The surface this binder covers is a patch of the target where strands lie beside a helix. The strands offer mostly greasy and aromatic side chains, while the helix and nearby loops add acidic ones. The target is prefoldin subunit 3 from leotiomyceta, possibly a single domain of it. Prefoldin is a chaperone that passes unfolded proteins on to a chaperonin.

Target sequence: MREAERASKFSKYQFMEANTQRRKAGLDEKIPDIQKTLDTVRFLKTRKPDSDPIEATFELNDTLYAKALVPPTEEVYLWLGANVMLAYPIAEAETLLEGKLSGAQQTLENCDEDLDFLREQITTLEVATARVYNWDVTMKRKQKAESGEEMIGKKKILPNG

The binder is a minibinder of 85 residues, with strands followed by two helices.

Starting design: GNTMILEIEDNGVEIEVRLTRHPDGSWSASARSLQTGRPLEVTLREAMRLFALFFQIIAVGKESPMYDELVEEFEDIVEAVLRRN

Folding the sequences together gives this model.
């Protein structure tokens, strides 16, 4: 009963750890993208009305180059999916992206806390299992020594679990 | 004033796309060959999509899993404009 209960808990924690690790990996991949978008929006927000246009040539692939000349503006374009594009005021876009970044960072922090807890539980169950096995071997050695030679020459069959 | 300019080179062909926001909140678009100076037909939707894709591509960066897909859509629009002109 208690050994079956520990085995069930162990499997449950391992499953939860694997799932939490996958979520963490996904966030680690996406947070830099969100941050880069937010940095671009903040740069556009800080431009003065009389600033020179942004000018940079970008290699998009080996045969495709583009350069944008963008005057100071209060709007940015955000892709909404399904072939929909909407101009957002820069302040609204900044607020949206700050919320997305903060939420993703909080979820990542929660994942790290959950992983610490789960790994601690897994280690605790591993140690407890090892101590039960060692106690069982020790008690069987004491029983053999106290009962004398009845165990001499017999093949020992130990349950393992 | 409120005109954004996108200069594009695709397989050695150079074009310019302009997107202008007017005081009444409306948009207009134009394009031309940078090599000949001739006007090219572009729809407002195409121009707006090109600018949105360009900014999205720059913002997500080459490490993003979306990068190649965005660049492919950008190039598809450019090539559709070129084929038509």

Every structure and every binding outcome described here is computed, not measured. The starting design is the first baseline, and the model does not settle on a reliable placement for it. Each mutant is compared with the baseline of the moment and replaces it only if it ranks higher.

## E7→D/F74→Y

The first mutant shortens an acidic side chain on strand 1 (E7→D) and adds a hydroxyl to an aromatic ring on helix 2 (F74→Y). It ranks lower than the baseline in predicted binding, so the starting design stays. Neither the old nor the new residues have a dependable position against the target, so contacts cannot explain the drop or divide it between the swaps.

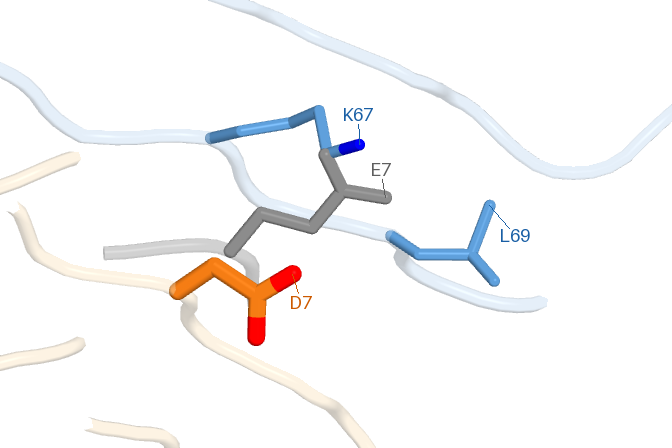
Close-up of E7→D, with the old side chain in gray, the new one in orange and the target's K67 and L69 in blue. Here and below, any dashes link polar atoms that lie close in one sampled model; the text goes by what most predictions agree on, which may be fewer bonds.

## I5→T/E63→Q

Here I5→T trades a greasy strand 1 residue for a smaller, polar one, and E63→Q removes a negative charge from a loop. The predicted binding is about level with the baseline, which is kept. With no trustworthy pose before or after, the contacts offer no reason.

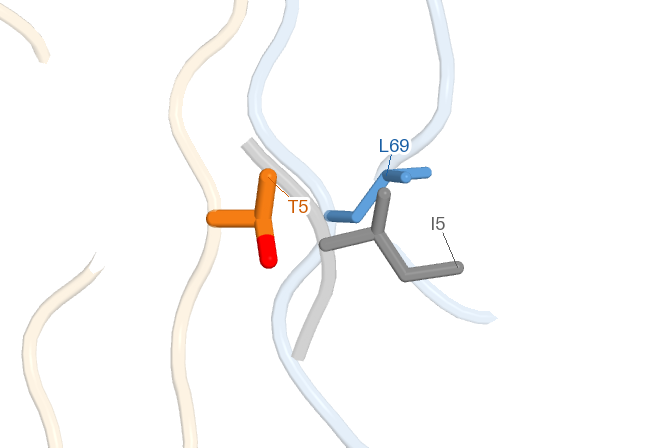
Close-up of I5→T beside the target's L69.

## N11→Y/R45→N

This mutant puts an aromatic ring in a loop (N11→Y) and replaces a long, charged side chain on helix 1 with a short, neutral one (R45→N). It ranks about the same, and the baseline stands. The model now shows Y11 against the target's T63, with a hydrogen bond between the two backbones, and N45 hydrogen-bonded to the target's N83. Local contacts like these, it seems, need not lift the ranking.

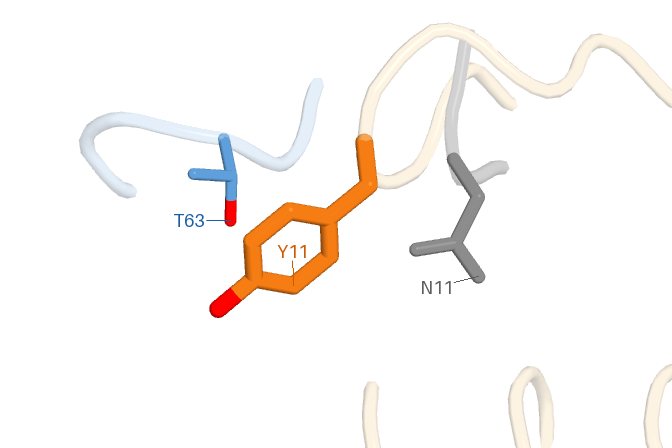
Close-up of N11→Y beside the target's T63.

## I5→T

The strand 1 swap I5→T now stands alone. Predicted binding is essentially unchanged, so the mutant is not carried forward. Residue 5 still has no reliable placement with either side chain, and the structure adds nothing to the ranking.

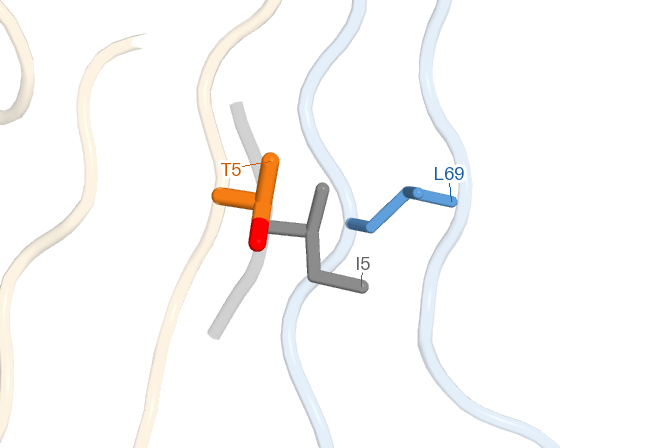
Close-up of I5→T alone, with the target's L69.

## M48→Q/Q56→T

Both swaps are on helix 1: M48→Q turns a greasy side chain polar, and Q56→T replaces a long polar one with a compact one. The pair is predicted to improve binding by a large margin and becomes the new baseline. Where the old residues had no clear partners, the side chain of T56 now hydrogen-bonds to the backbone of the target's W79 and rests against that residue. Q48 only grazes V84 and L86. Threonine's small size and hydroxyl probably suit the spot beside W79, but the swaps arrive together and the gain cannot be assigned to either.

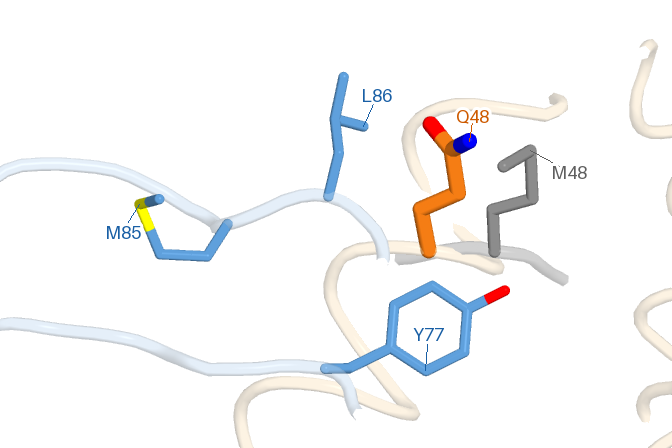
Close-up of M48→Q with the target's Y77, M85 and L86.

## L6→G/I8→A

On strand 1, L6→G removes a whole side chain and I8→A trims another to a methyl group. This mutant ranks far lower, and the baseline stays. L6 had been sitting against the target's A68, with I8 lightly touching L64, Y65 and A66; after the swaps, neither position has a dependable contact. Losing greasy bulk against a greasy strand is the likely reason, though the shares of the two swaps are unknown.

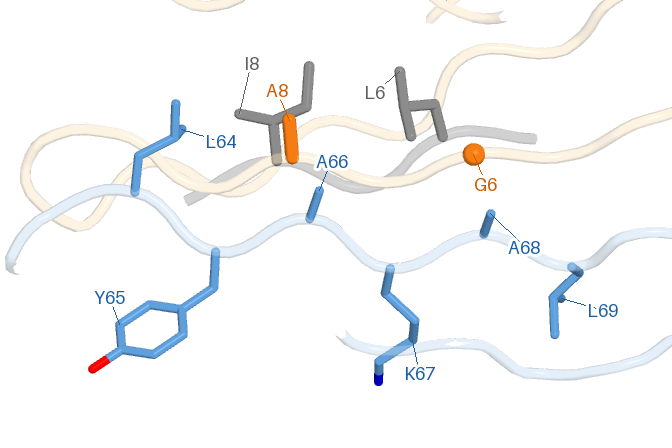
Close-up of L6→G and I8→A with the target's L64, Y65, A66, K67, A68 and L69.

## R49→E/M66→S

R49→E reverses a charge on helix 1, and M66→S puts a small polar residue in place of a greasy one on helix 2. The mutant is predicted to improve binding and becomes the baseline. Residue 49 moves from the target's V84 to W79 and M85. Residue 66 gives up its contact with W79 for a hydrogen bond to D33. An acidic partner plausibly favors serine's hydroxyl over methionine, but the pair does not show which swap matters more.

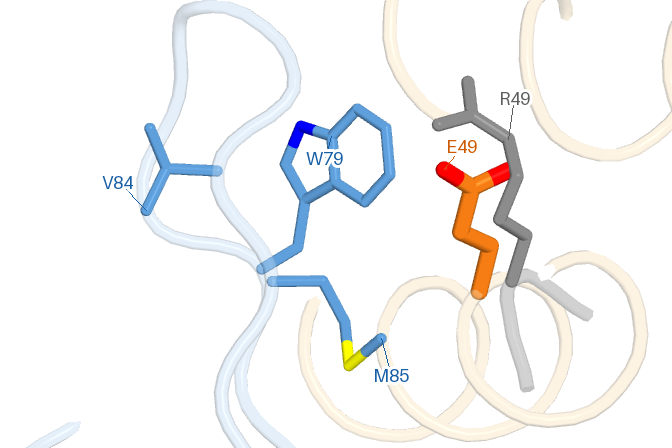
Close-up of R49→E with the target's W79, V84 and M85.

## E9→K/F54→L

E9→K flips a charge on strand 1, while F54→L replaces an aromatic ring on helix 1 with a smaller greasy side chain. The predicted binding hardly moves, so the baseline is kept. The backbone hydrogen bond between residue 9 and the target's Y65 survives, as a bond that uses no side chain can. F54 had covered A56, F58, L60, A66 and A68; L54 keeps only A66. Elsewhere, F55 gains L78, but E7 loses its salt bridge with K67 and E49 loses M85. The contacts do not explain why so much change costs so little.

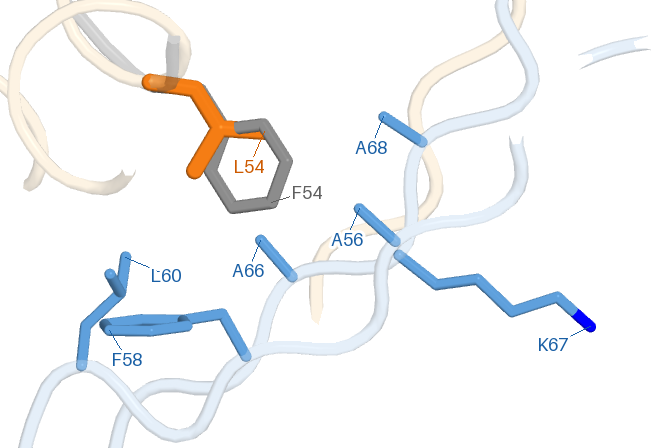
Close-up of F54→L with the target's A56, F58, L60, A66, K67 and A68.

## Q48→I/S66→N

Q48→I makes a helix 1 position greasy, and S66→N enlarges a polar residue on helix 2. The mutant ranks lower, and the baseline holds. Q48 had hydrogen-bonded to the target's Y77 and leaned on Y77 and M85; I48 keeps the leaning but cannot form the bond. N66 retains the hydrogen bond to D33. The lost polar contact at 48 is a reasonable suspect, though S66→N could contribute.

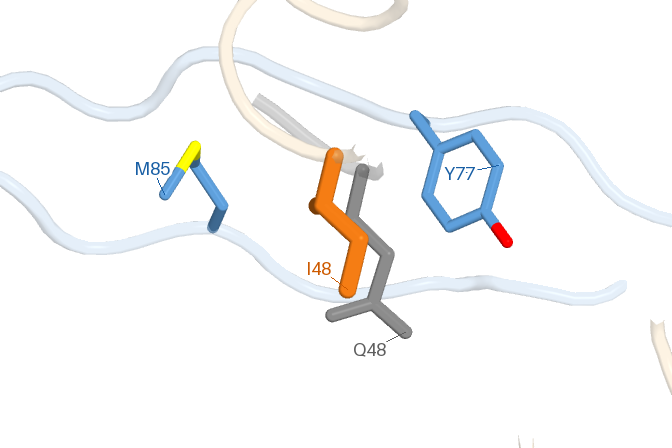
Close-up of Q48→I with the target's Y77 and M85.

## I5→T

I5→T is tried alone again, now on a baseline with a defined pose. It ranks about the same and is set aside. Either residue pairs backbone to backbone with the target's L69, which may be why the side chain matters little. Nearby, E7 settles against K67 while E49 loses M85.

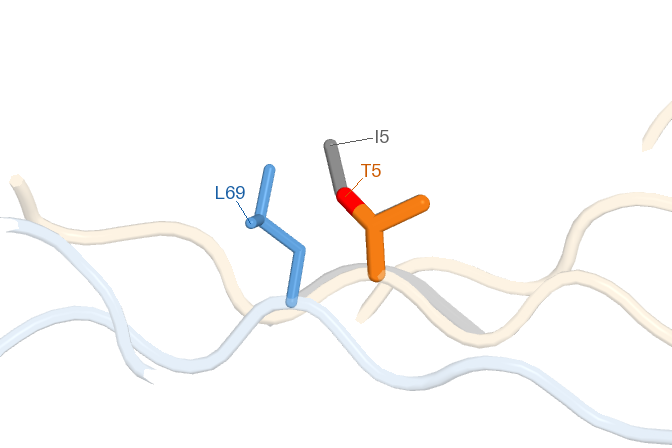
Close-up of I5→T on the newer baseline, with the target's L69.

## Q48→M/E49→R

These neighboring helix 1 swaps restore the starting residues: a greasy M48 and a positive R49. The mutant is predicted to impair binding, and the baseline remains. M48 still touches the target's Y77 but loses the hydrogen bond to it and the contact with M85. R49 stays on W79, drops M85 and gains a hydrogen bond to N83. Methionine's inability to replace glutamine's polar contact may contribute, but the two effects are not separated.

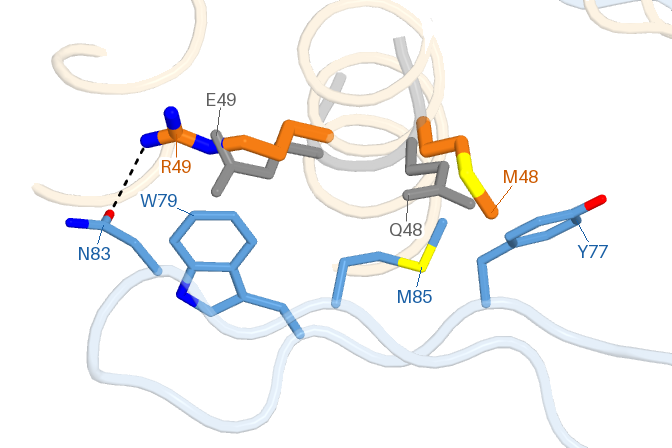
Close-up of Q48→M and E49→R with the target's Y77, W79, N83 and M85.

## F55→M/P65→S

F55→M exchanges a rigid ring on helix 1 for a flexible greasy chain, and P65→S places a small polar residue in a loop. The mutant ranks higher and becomes the baseline. F55 had rested on the target's V70; M55 makes only light contact with L44, V70 and Y77. Residue 65 stays against E29, and M4 gains P71. These modest changes do not clearly account for the predicted gain, nor say which swap earns it.

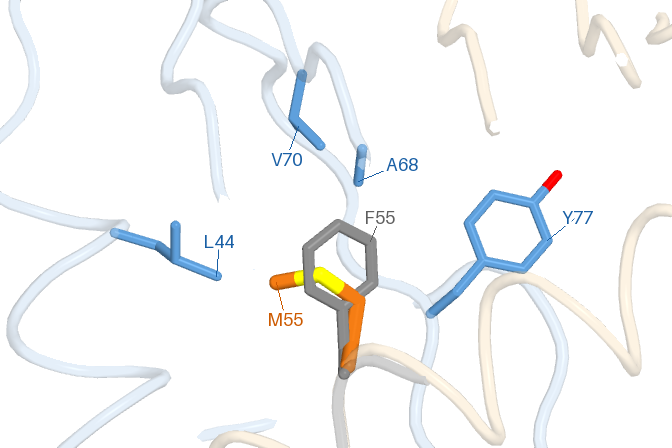
Close-up of F55→M with the target's L44, A68, V70 and Y77.

## I5→T/E63→D

I5→T returns with E63→D, which shortens an acidic loop side chain. Predicted binding stays about level, and the baseline is unchanged. T5 loses the side-chain contact with the target's L69 but keeps the backbone pairing. Residue 63 has no steady partner in either form, which fits its small effect.

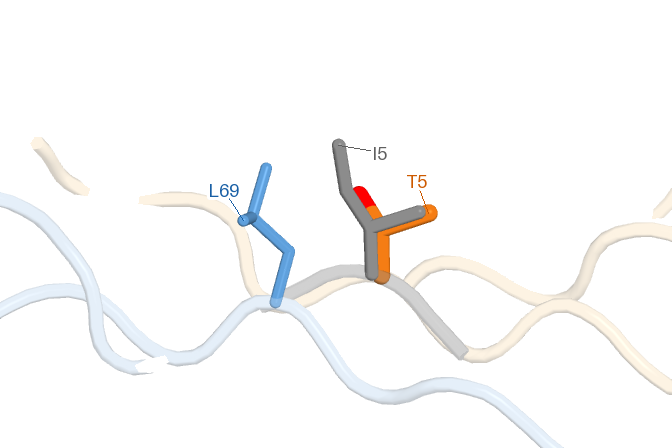
Close-up of I5→T, tried with E63→D, beside the target's L69.

## I5→T/V60→I

This time I5→T accompanies V60→I, a slightly larger greasy residue on helix 1. The mutant ranks about the same, so neither swap is kept. Residue 5 again holds L69 through its backbone alone. Residue 60 still sits against the target's D33, its backbone bonded to K36, so the extra carbon changes little there. I57 does lose F58.

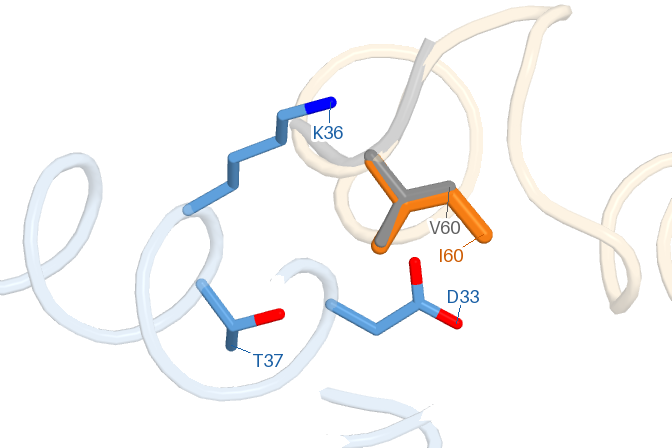
Close-up of V60→I with the target's D33, K36 and T37.

## W27→T

A single swap on strand 3, W27→T, replaces a large aromatic residue with a small polar one. It is predicted to improve binding and becomes the baseline. W27 had hydrogen-bonded to the target's E75 and covered Y77 and A87, whereas T27 only brushes Y77. R45 gains L86. The listed contacts mostly shrink, so they do not explain the result; the tryptophan's bulk may have fitted poorly.

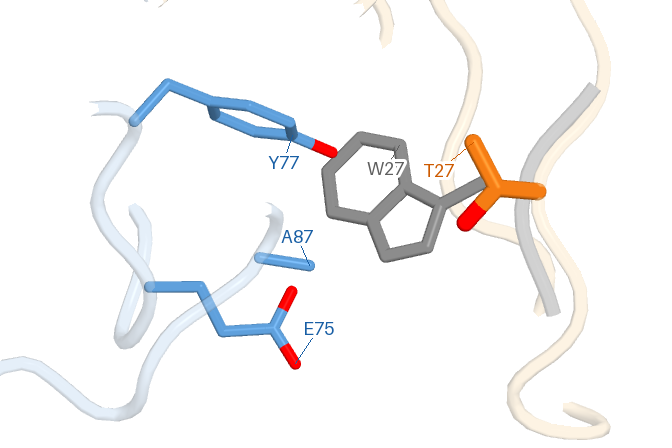
Close-up of W27→T with the target's E75, Y77 and A87.

## I5→L/V71→Y

I5→L keeps strand 1 greasy, and V71→Y brings a large aromatic residue to helix 2. Predicted binding is about the same, and the baseline stays. L5 preserves both the backbone pairing and the side-chain contact with L69. Y71 keeps the target's L60 and adds L64 and N61, including a hydrogen bond to N61. Elsewhere K62 gains L60, but N11 loses T63, F54 loses L60 and V60 loses its backbone bond to K36. Those losses may offset the tyrosine's gains.

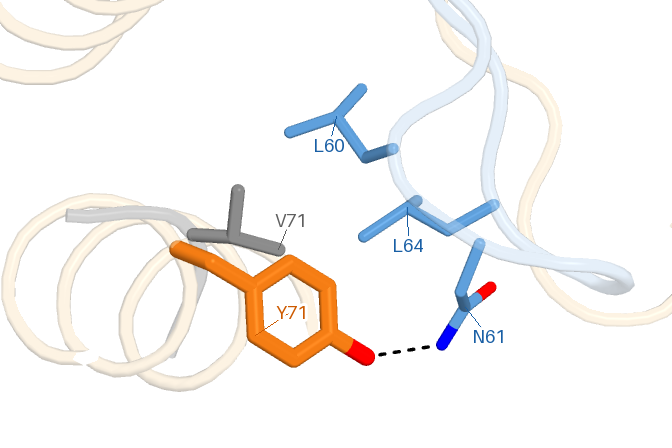
Close-up of V71→Y with the target's L60, N61 and L64.

## The best design

The overall best is the W27→T mutant, which also carries M48→Q, R49→E, F55→M, Q56→T, P65→S and M66→S. It ranks far higher than the starting design in predicted binding, and its modelled interface is now confident.

Final design: GNTMILEIEDNGVEIEVRLTRHPDGSTSASARSLQTGRPLEVTLREAQELFALFMTIIAVGKESSSYDELVEEFEDIVEAVLRRN

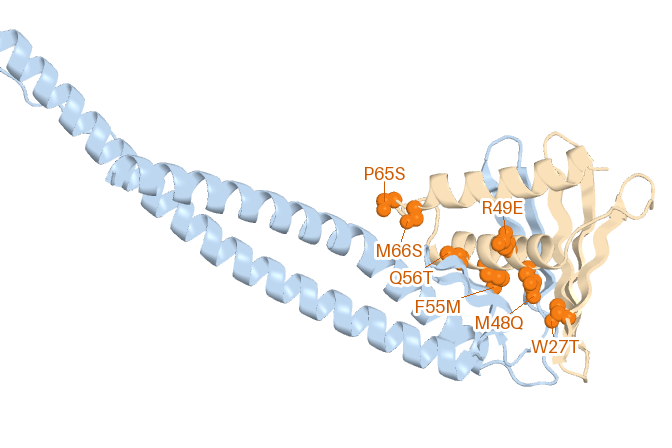
The whole final complex, with the target in pale blue, the binder in pale orange and the side chains that differ from the start as orange spheres.

## What this target wants

The predictions favor a strand 1 that pairs with the target's strand through its backbone, at I5, E7 and E9. Position 5 tolerates isoleucine, threonine or leucine, but L6 and I8 should not both be cut down.

On helix 1, glutamine at 48 looks better than methionine or isoleucine, and glutamate at 49 better than arginine, although each was always tested with another swap. T56 suits the spot beside W79, with the same doubt. F54 covers a broad greasy patch, yet leucine there, paired with E9→K, costs little.

Near the acidic E29 and D33, small polar residues are favored: S65 and S66, both tested only in pairs. On strand 3, threonine beats tryptophan at 27, the one improvement here that rests on a single swap. The broader caution is to avoid adding bulk or grease by reflex, and not to take a longer list of contacts as a promise of stronger predicted binding.